User: The target is a bacterial anti-sigma factor antagonist: MIEFNQESRDGVVVLTVKGRLDAVAAPELRPTIDQLVADKQKWVVFDLHELQMIDSSGVGAIVSLFKRLRMIGGDVKIACLTGQPKEIFRLLRLDRAFDIYDALDTAIAKLKK

The starting antibody Fv, with heavy (HC) and light (LC) chains each numbered sequentially: VH: QVQLVQSGAEVKKPGSSVKVSCKASGYNFIMHDMHWVRQAPGQGLEWMGWISALIDATQYNEKFKGRVTITADKSTSTAYMELSSLRSEDTAVYYCARKDFSGLYWGQGTTVTVSS VL: DIQMTQSPSSLSASVGDRVTITCKASQNINKYLAWYQQKPGKAPKSLISSASNLNSGVPSRFSGSGSGTDFTLTISSLQPEDFATYFCQQSYSDSDTFGQGTKVEIK

Predicted structure:
């Protein structure tokens, strides 16, 4: 059900998540998240243009990465948020915590250093 | 089942402080804003502020700025609202309320009476 | 702050009547409006979310409509248990605000 991909662009890790990020799928992201933190990767963008649904488990995964990267001086940006995931972010005040962009390239540019 | 259980009624003198607790159960406490809303006798609902344990943030109604402090203890799933420098017009029922898609789910209320 | 103005402030009605309550926002709040019912001595109960979504367990005689600045709660056939005070609330901004309430009384 979940499909995700990791790539690097100009020192920024792009995590593309498709489909549903829920209690079944969120554990599949944990090894990737743990490795990014262990590798001290500071700059991450979630590309959510194909994310159709997110629940509390999925939110927990994204927030966990965000908090862990902030502890090492890094950050997480959100790109291409629409639909149900956008309403969840608004409900949970995540739009106050994260910088959210309509385009992936904009989010990457804001993190490039 | 979602439950919000508030601390008991209090009688306070002007100038003192009150701290009302709200113990949450039946849901993931950190994932939902906790709001505080009060209602003076015969009056409408007055929003006081919210806390998000998820993003470690608070927002307050400007009317209460400087007198209200909202906190949360994640380990006990308990939110607190402290109102200082109490006045007689602070006599009200104080509610905690959890936010979700269906709006606010309310605790039973805590009556605070401020009298000399 | 976004001001929420309800009208009327009170009304008298009979069982079976159609009741309409309006709520006007001082600026565009999209669909981010909820309706609550409160009976004397009780905590409010959520009826409608997102302007028109009927919450679980709420009788179908309740409905909500509107977007932007003008919103309506309708009770199609008033029942004895519906005599209460009704509040709207916006959640568009970080600083939530309530309307002043509409008391529905028995005629």
């Amino acid at each position: 059900m979940i499909e995700f991909n990791q790539e690097s662009r100009d020192g920024v890790v792009v995590l593309t998540v498709k489909g549903r990020l829920d209690a079944v799928a969120a554990p599949e992201l944990r090894p990737t998240i743990d490795q990014l933190v262990a590798d001290k990767q500071k700059w991450v963008v979630f590309d959510l243009h194909e994310l159709q649904m997110i629940d509390s488990s999925g939110v927990g995964a994204i927030v966990s990465l965000f908090k862990r990267l902030r502890m090492i001086g890094g950050d997480v940006k959100i790109a291409c948020l629409t639909g149900q995931p956008k309403e969840i972010f608004r409900l949970l005040r995540l739009d106050r915590a994260f910088d959210i962009y309509d385009a992936l390239d904009t989010a990457i540019a804001k993190l490039k250093k | 089942q979602v439950q919000l259980v508030q601390s008991g009624a209090e009688v306070k003198k002007p100038g003192s402080s009150v701290k009302v607790s709200c113990k949450a159960s039946g849901y993931n406490f950190i994932m939902h804003d906790m709001h505080w809303v009060r209602q003076a006798p015969g009056q409408g609902l007055e929003w006081m502020g919210w806390i998000s344990a998820l993003i470690d943030a608070t927002q307050y109604n400007e009317k209460f700025k400087g007198r209200v402090t909202i906190t949360a203890d994640k380990s006990t799933s308990t939110a607190y609202m402290e109102l200082s420098s109490l006045r007689s017009e602070d006599t009200a029922v104080y509610y905690c309320a959890r936010k979700d898609f269906s709006g606010l789910y309310w605790g039973q209320g805590t009556t605070v009476t401020v009298s000399s | 702050d976004i001001q929420m103005t309800q009208s009327p402030s009170s009304l008298s009605a009979s069982v079976g009547d159609r009741v309409t309550i309006t709520c006007k926002a001082s600026q565009n709040i999209n669909k981010y409006l909820a309706w609550y019912q409160q009976k004397p001595g009780k905590a409010p109960k959520s009826l409608i979310s997102s302007a028109s979504n009927l919450n679980s367990g709420v009788p179908s005689r309740f409905s909500g409509s509107g977007s932007g600045t003008d919103f309506t709660l309708t009770i199609s056939s008033l029942q004895p248990e519906d005599f209460a005070t009704y509040f709207c609330q916006q959640s568009y901004s970080d600083s939530d605000t309530f309307g002043q309430g509409t008391k529905v009384e028995i005629k």

All structures and binding effects here are computed and would need confirming by experiment.

HC Asp33 in CDR-H1 salt-bridges to target Arg93, and HC Phe101 in CDR-H3 packs against target Ile88 and Leu91. Would Asp33Glu with Phe101Leu hurt the binder's grip?

Model: No, the predicted grip improves, making this the baseline. Glu33 keeps the salt bridge, while Leu101 touches only Leu91. The contacts don't explain the gain.

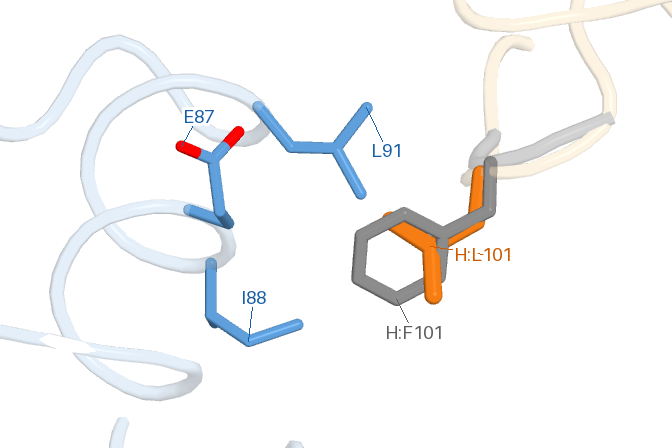
HC Phe101Leu beside target Glu87, Ile88 and Leu91, with the old side chain gray, the new orange and the target blue. Only one of the repeated predictions is pictured each time, with dashes for its possible hydrogen bonds; a bond that most other predictions lack is treated as absent in the text.

User: Consider HC Trp50Asn, HC Ala53Gly and LC Tyr32Gln. Trp50 in CDR-H2 lies against target Arg93 and Arg96, Ala53 grazes target Lys67, and Tyr32 in CDR-L1 meets target Arg90. Do they raise, lower or preserve binding?

Model: They lower predicted binding sharply, leaving no reliable pose. Aromatic rings suit arginine's flat guanidinium group, so losing two may be responsible.

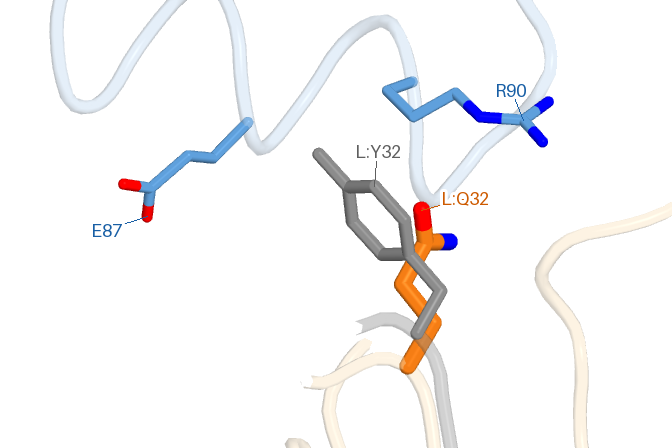
LC Tyr32Gln beside target Glu87 and Arg90.

User: HC Asn28 has no steady contact, Glu33 pairs with target Arg93, and Leu101 touches target Leu91. Do Asn28Asp, Glu33Pro and Leu101Phe improve binding, or are they a liability?

Model: They improve predicted binding, and all three enter the baseline. Asp28 stays uninvolved, Pro33 trades the salt bridge for contact with target Leu92, and Phe101 spans target Glu87, Ile88 and Leu91. More nonpolar packing may help, though no single change can take the credit.

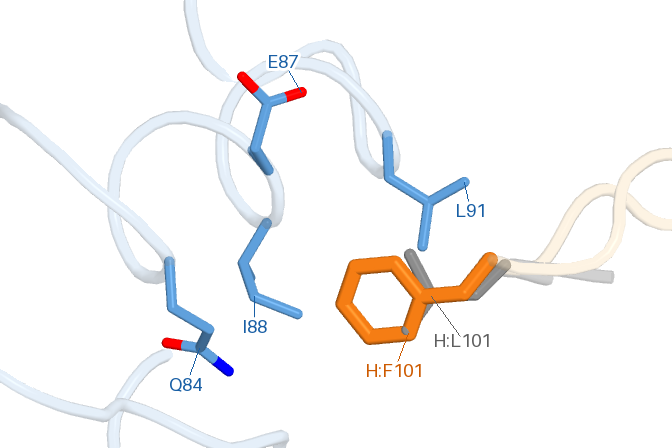
HC Leu101Phe beside target Gln84, Glu87, Ile88 and Leu91.

User: HC Ser52 in CDR-H2 just brushes target Leu92. Does Ser52Asp make the binder stickier?

Model: No, it is predicted to be far less sticky, with no dependable pose. A larger, charged group beside a leucine probably costs too much to bury.

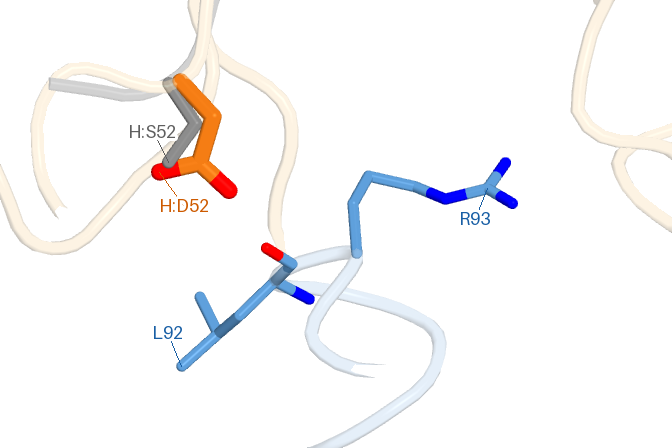
HC Ser52Asp laid onto the baseline's pose, beside target Leu92 and Arg93.

User: HC Asp56 in CDR-H2 salt-bridges to target Lys67. Is Asp56Trp better, worse or the same as the baseline?

Model: Worse, by prediction. The ring rests on Lys67, and LC Asp94 also loses its salt bridge to target Arg93. Packing seems a poor substitute for charge pairing here.

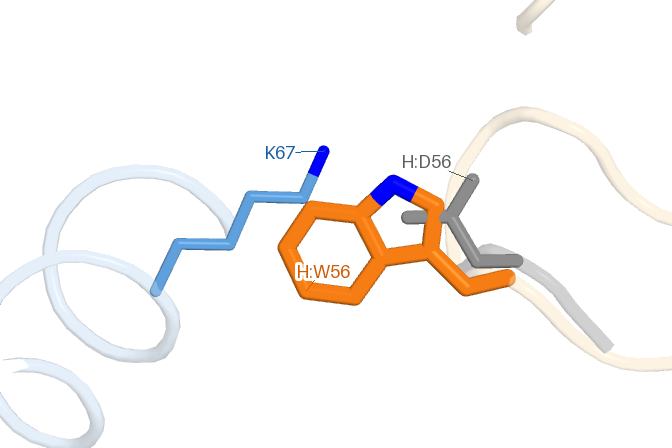
HC Asp56Trp beside target Lys67.

User: HC Met31 in CDR-H1 touches target Ser56, Val59 and Leu92. LC Tyr32 contacts target Arg90 and hydrogen-bonds to target Glu87. Would Met31Leu with Tyr32His hurt the grip?

Model: Yes, predicted binding weakens greatly. Leu31 loses Val59, and His32 keeps only Arg90, perhaps being too short to reach Glu87. Either loss could matter.

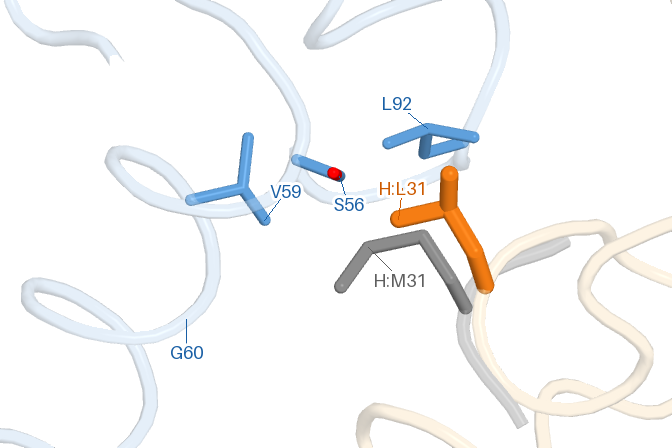
HC Met31Leu beside target Ser56, Val59, Gly60 and Leu92.

User: Consider HC Leu54Tyr with Asp56Gly, both in CDR-H2. Leu54 contacts target Val63 and hydrogen-bonds through its backbone to target Lys67, Asp56's partner. What happens to binding?

Model: It is predicted to fall steeply, and no credible pose emerges. Tyrosine may crowd the helix, while glycine removes the charge facing Lys67.

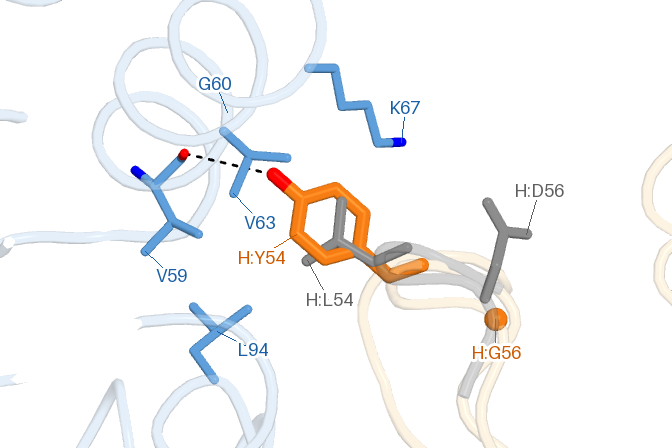
HC Leu54Tyr and Asp56Gly beside target Val59, Gly60, Val63, Lys67 and Leu94.

User: HC Pro33 sits against target Leu92. Is Pro33Asn an improvement or a liability?

Model: A predicted improvement, and it joins the baseline. Asn33 hydrogen-bonds to Leu92's backbone, which proline cannot do, and that likely helps. HC Ile55 gains target Leu94 and HC Thr58 a backbone bond to target Arg96. Meanwhile, HC Met31 loses target Val59 and Leu92, and LC Asp94 its bridge to Arg96.

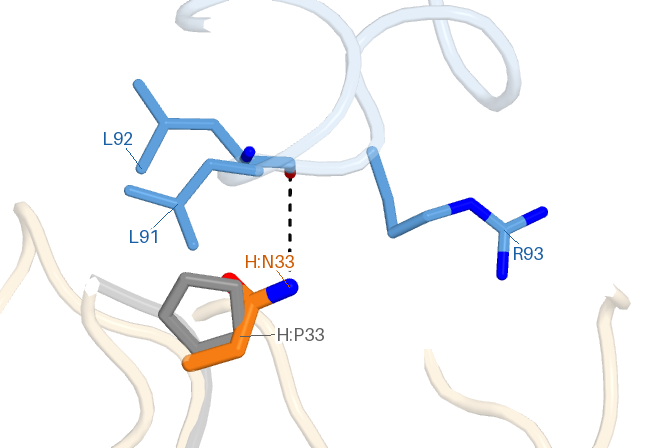
HC Pro33Asn beside target Leu91, Leu92 and Arg93.

User: HC Asn33 bonds to target Leu92, HC Leu54 meets target Val63 and Lys67, and LC Ser91 in CDR-L3 skims target Arg90. Do Asn33Leu, Leu54Val and Ser91Leu make it stickier?

Model: No, less sticky in the prediction. Leu33 touches Leu92 without the hydrogen bond, Val54 shifts to target Val59, and LC Leu91 finds no steady partner. HC Asp56's salt bridge also goes, so lost polar contacts may outweigh new ones that CDR-H1 makes around target Ser56.

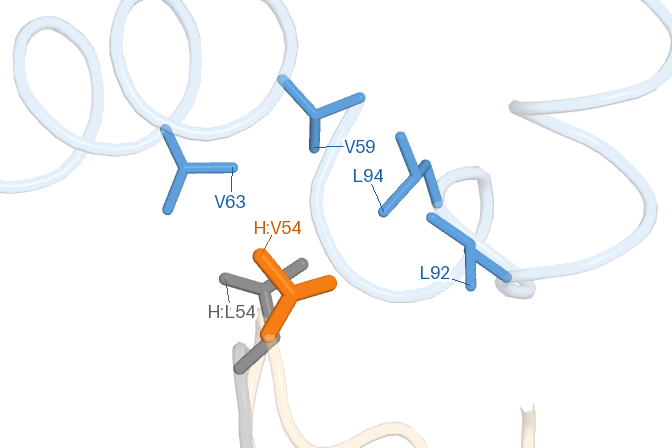
HC Leu54Val beside target Val59, Val63, Leu92 and Leu94.

User: HC Trp50 covers target Arg93 and Arg96, and HC Phe101 spans target Glu87, Ile88 and Leu91. How does Trp50Phe with Phe101Val compare with the baseline?

Model: It is predicted to bind far worse. Phe50 reaches only Arg93 and Val101 hardly meets Leu91, suggesting that one or both are too small.

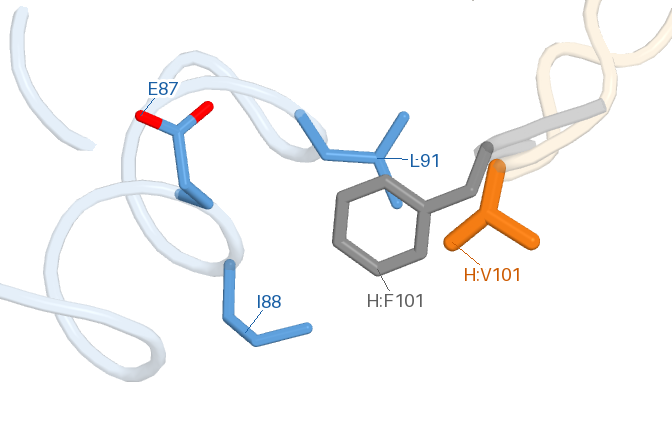
HC Phe101Val beside target Glu87, Ile88 and Leu91.

User: HC Asn33 bonds to target Leu92's backbone, and LC Asp94 in CDR-L3 pairs with target Arg93. Would Asn33Trp with Asp94Tyr hurt the grip?

Model: Yes, severely in the prediction, which finds no trustworthy pose. Two bulky rings replace small polar groups, plausibly crowding the target's Arg93 loop.

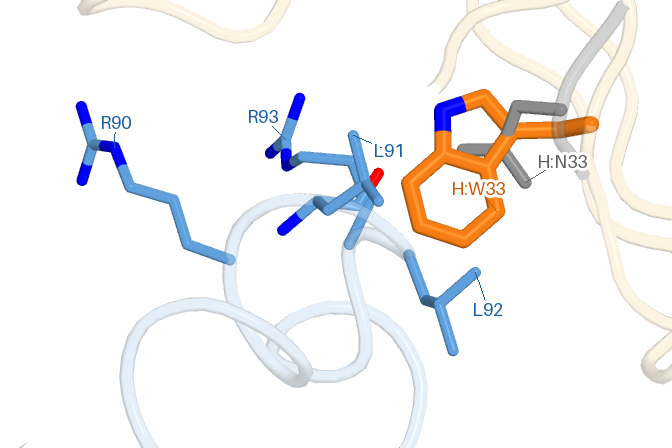
HC Asn33Trp laid onto the baseline's pose, beside target Arg90, Leu91, Leu92 and Arg93.

User: Consider HC Trp50Asp, HC Asp56Pro and LC Tyr92Phe. Trp50 covers target Arg93 and Arg96, Asp56 pairs with target Lys67, and Tyr92 in CDR-L3 makes a backbone hydrogen bond with target Arg90. Does binding rise, fall or hold?

Model: Modelled binding falls a long way. Asp50 salt-bridges to Arg93 but misses Arg96, as HC Ile55 and Thr58 now do. Pro56 has no steady contact, and Phe92 only grazes Arg90. One new charge pair apparently cannot cover these losses.

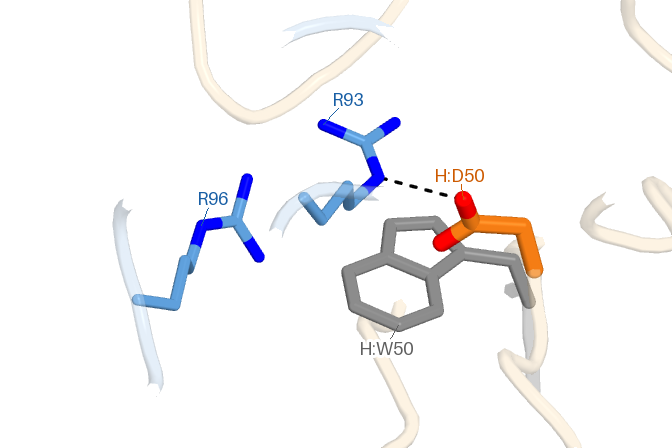
HC Trp50Asp beside target Arg93 and Arg96.

User: HC Leu54 meets target Val63 and Lys67, while HC Asp100 in CDR-H3 brushes target Leu91. Does Leu54Val with Asp100Ser help or harm?

Model: It's a predicted liability. Ser100 still brushes Leu91, but Val54 makes only glancing contacts and loses the backbone bond to Lys67. Valine may be too short, though its effect isn't isolated.

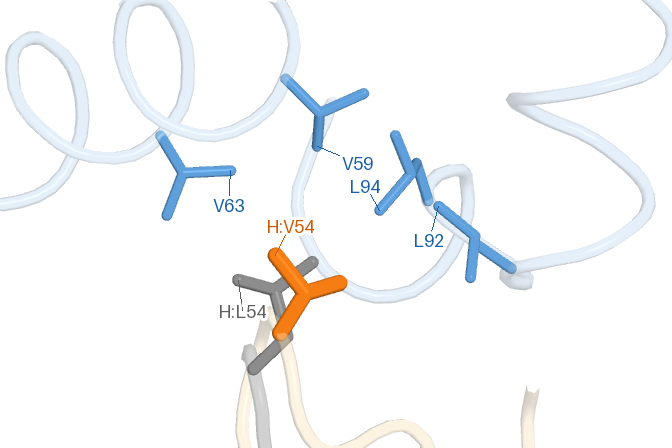
HC Leu54Val beside target Val59, Val63, Leu92 and Leu94.

User: HC Phe101 lies on target Glu87, Ile88 and Leu91. Does Phe101Leu alone make the binder stickier?

Model: No, it is predicted to be about equally sticky, so Phe101 stays. Leucine keeps only Leu91, suggesting that the ring's other contacts add little.

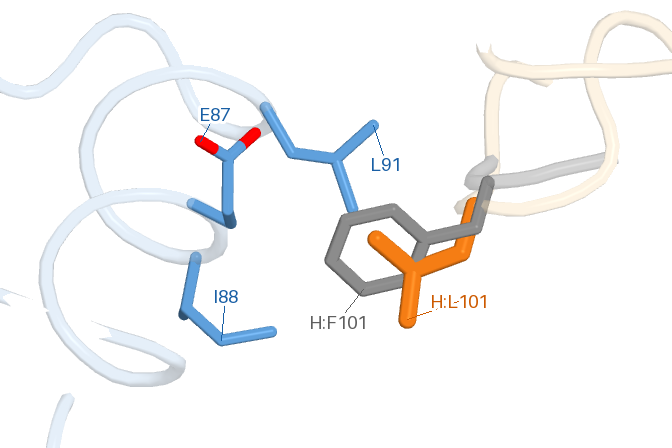
HC Phe101Leu beside target Glu87, Ile88 and Leu91.

User: HC Met31 now touches just target Ser56. Is Met31Leu alone better, worse or the same?

Model: Far worse, by prediction. Leu31 keeps Ser56 and adds target Leu92, so the contacts don't explain it. A branched side chain may fit less well than flexible methionine, which could also account for the earlier variant containing this change.

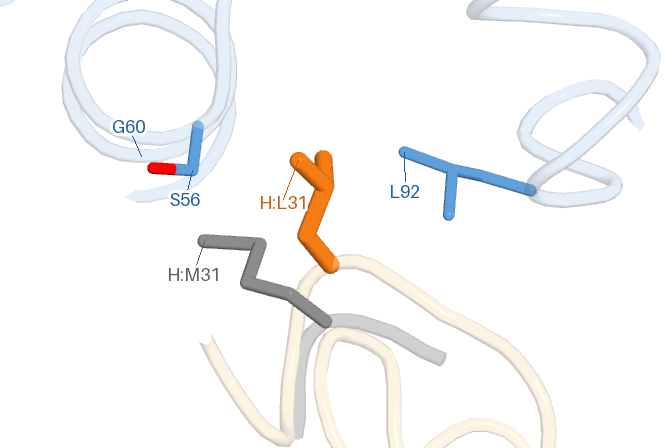
HC Met31Leu beside target Ser56, Gly60 and Leu92.

User: HC Phe101 spans target Glu87, Ile88 and Leu91, and LC Ser91 skims target Arg90. Would Phe101Leu with Ser91Asp hurt the grip?

Model: No, predicted binding holds about steady, and the baseline stands. Leu101 again keeps only Leu91. Asp91 gains a salt bridge and a backbone hydrogen bond with Arg90, but LC Tyr92 loses its own bond there, perhaps cancelling the benefit.

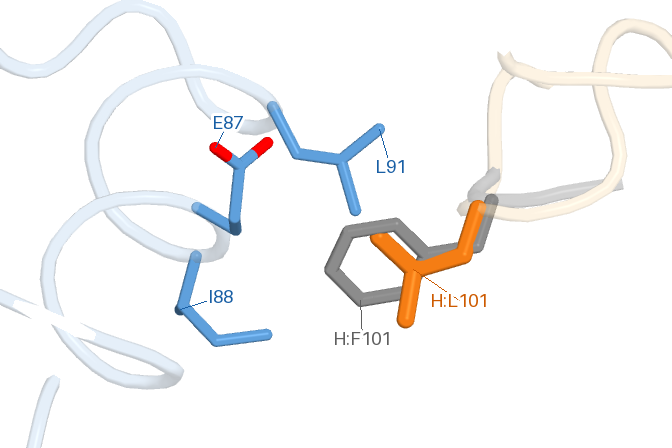
HC Phe101Leu beside target Glu87, Ile88 and Leu91.

User: Consider HC Trp50Tyr with Asp100Ser. Trp50 covers target Arg93 and Arg96, and Asp100 brushes target Leu91. Do they raise, lower or preserve binding?

Model: They lower predicted binding. Ser100 still brushes Leu91, but Tyr50 reaches only Arg93. HC Ile55 and Thr58 also lose Arg96, although LC Asp94 picks it up. Tryptophan's breadth probably matters, but Ser100 could share the blame.

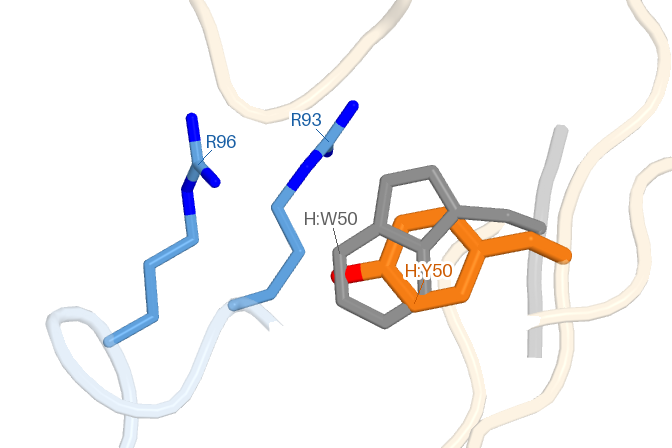
HC Trp50Tyr beside target Arg93 and Arg96.

User: Which design is best overall, and what does this target want?

Model: The baseline set by Pro33Asn, predicted to bind far better than the start. Its net changes are HC Asn28Asp and Asp33Asn: VH: QVQLVQSGAEVKKPGSSVKVSCKASGYDFIMHNMHWVRQAPGQGLEWMGWISALIDATQYNEKFKGRVTITADKSTSTAYMELSSLRSEDTAVYYCARKDFSGLYWGQGTTVTVSS VL: DIQMTQSPSSLSASVGDRVTITCKASQNINKYLAWYQQKPGKAPKSLISSASNLNSGVPSRFSGSGSGTDFTLTISSLQPEDFATYFCQQSYSDSDTFGQGTKVEIK

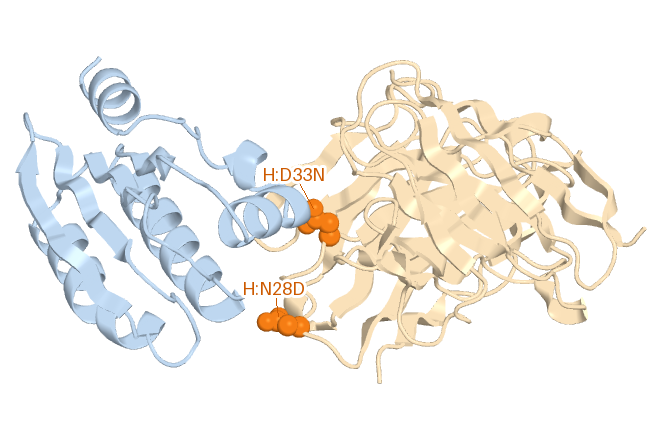
The final complex, with the target pale blue, the binder pale orange and side chains differing from the start as orange spheres.

The predictions favor a small hydrogen-bonding side chain, asparagine, at HC 33 for the target's Leu92 backbone, and methionine at HC 31 by target Ser56. They favor aromatics and acids for the target's basic residues: HC Trp50 across Arg93 and Arg96, LC Tyr32 on Arg90 and Glu87, HC Asp56 at Lys67, and LC Asp94 at Arg93. Its nonpolar patches suit HC Leu54 and Ile55 around Val63 and Leu94, and phenylalanine or leucine at HC 101 on Leu91.

They disfavor HC Leu31, Asp52 and Trp56, each costly alone. Smaller residues at HC 50, valine at HC 54 or 101, and bulk at HC 33 also look risky, though these appear only alongside other changes.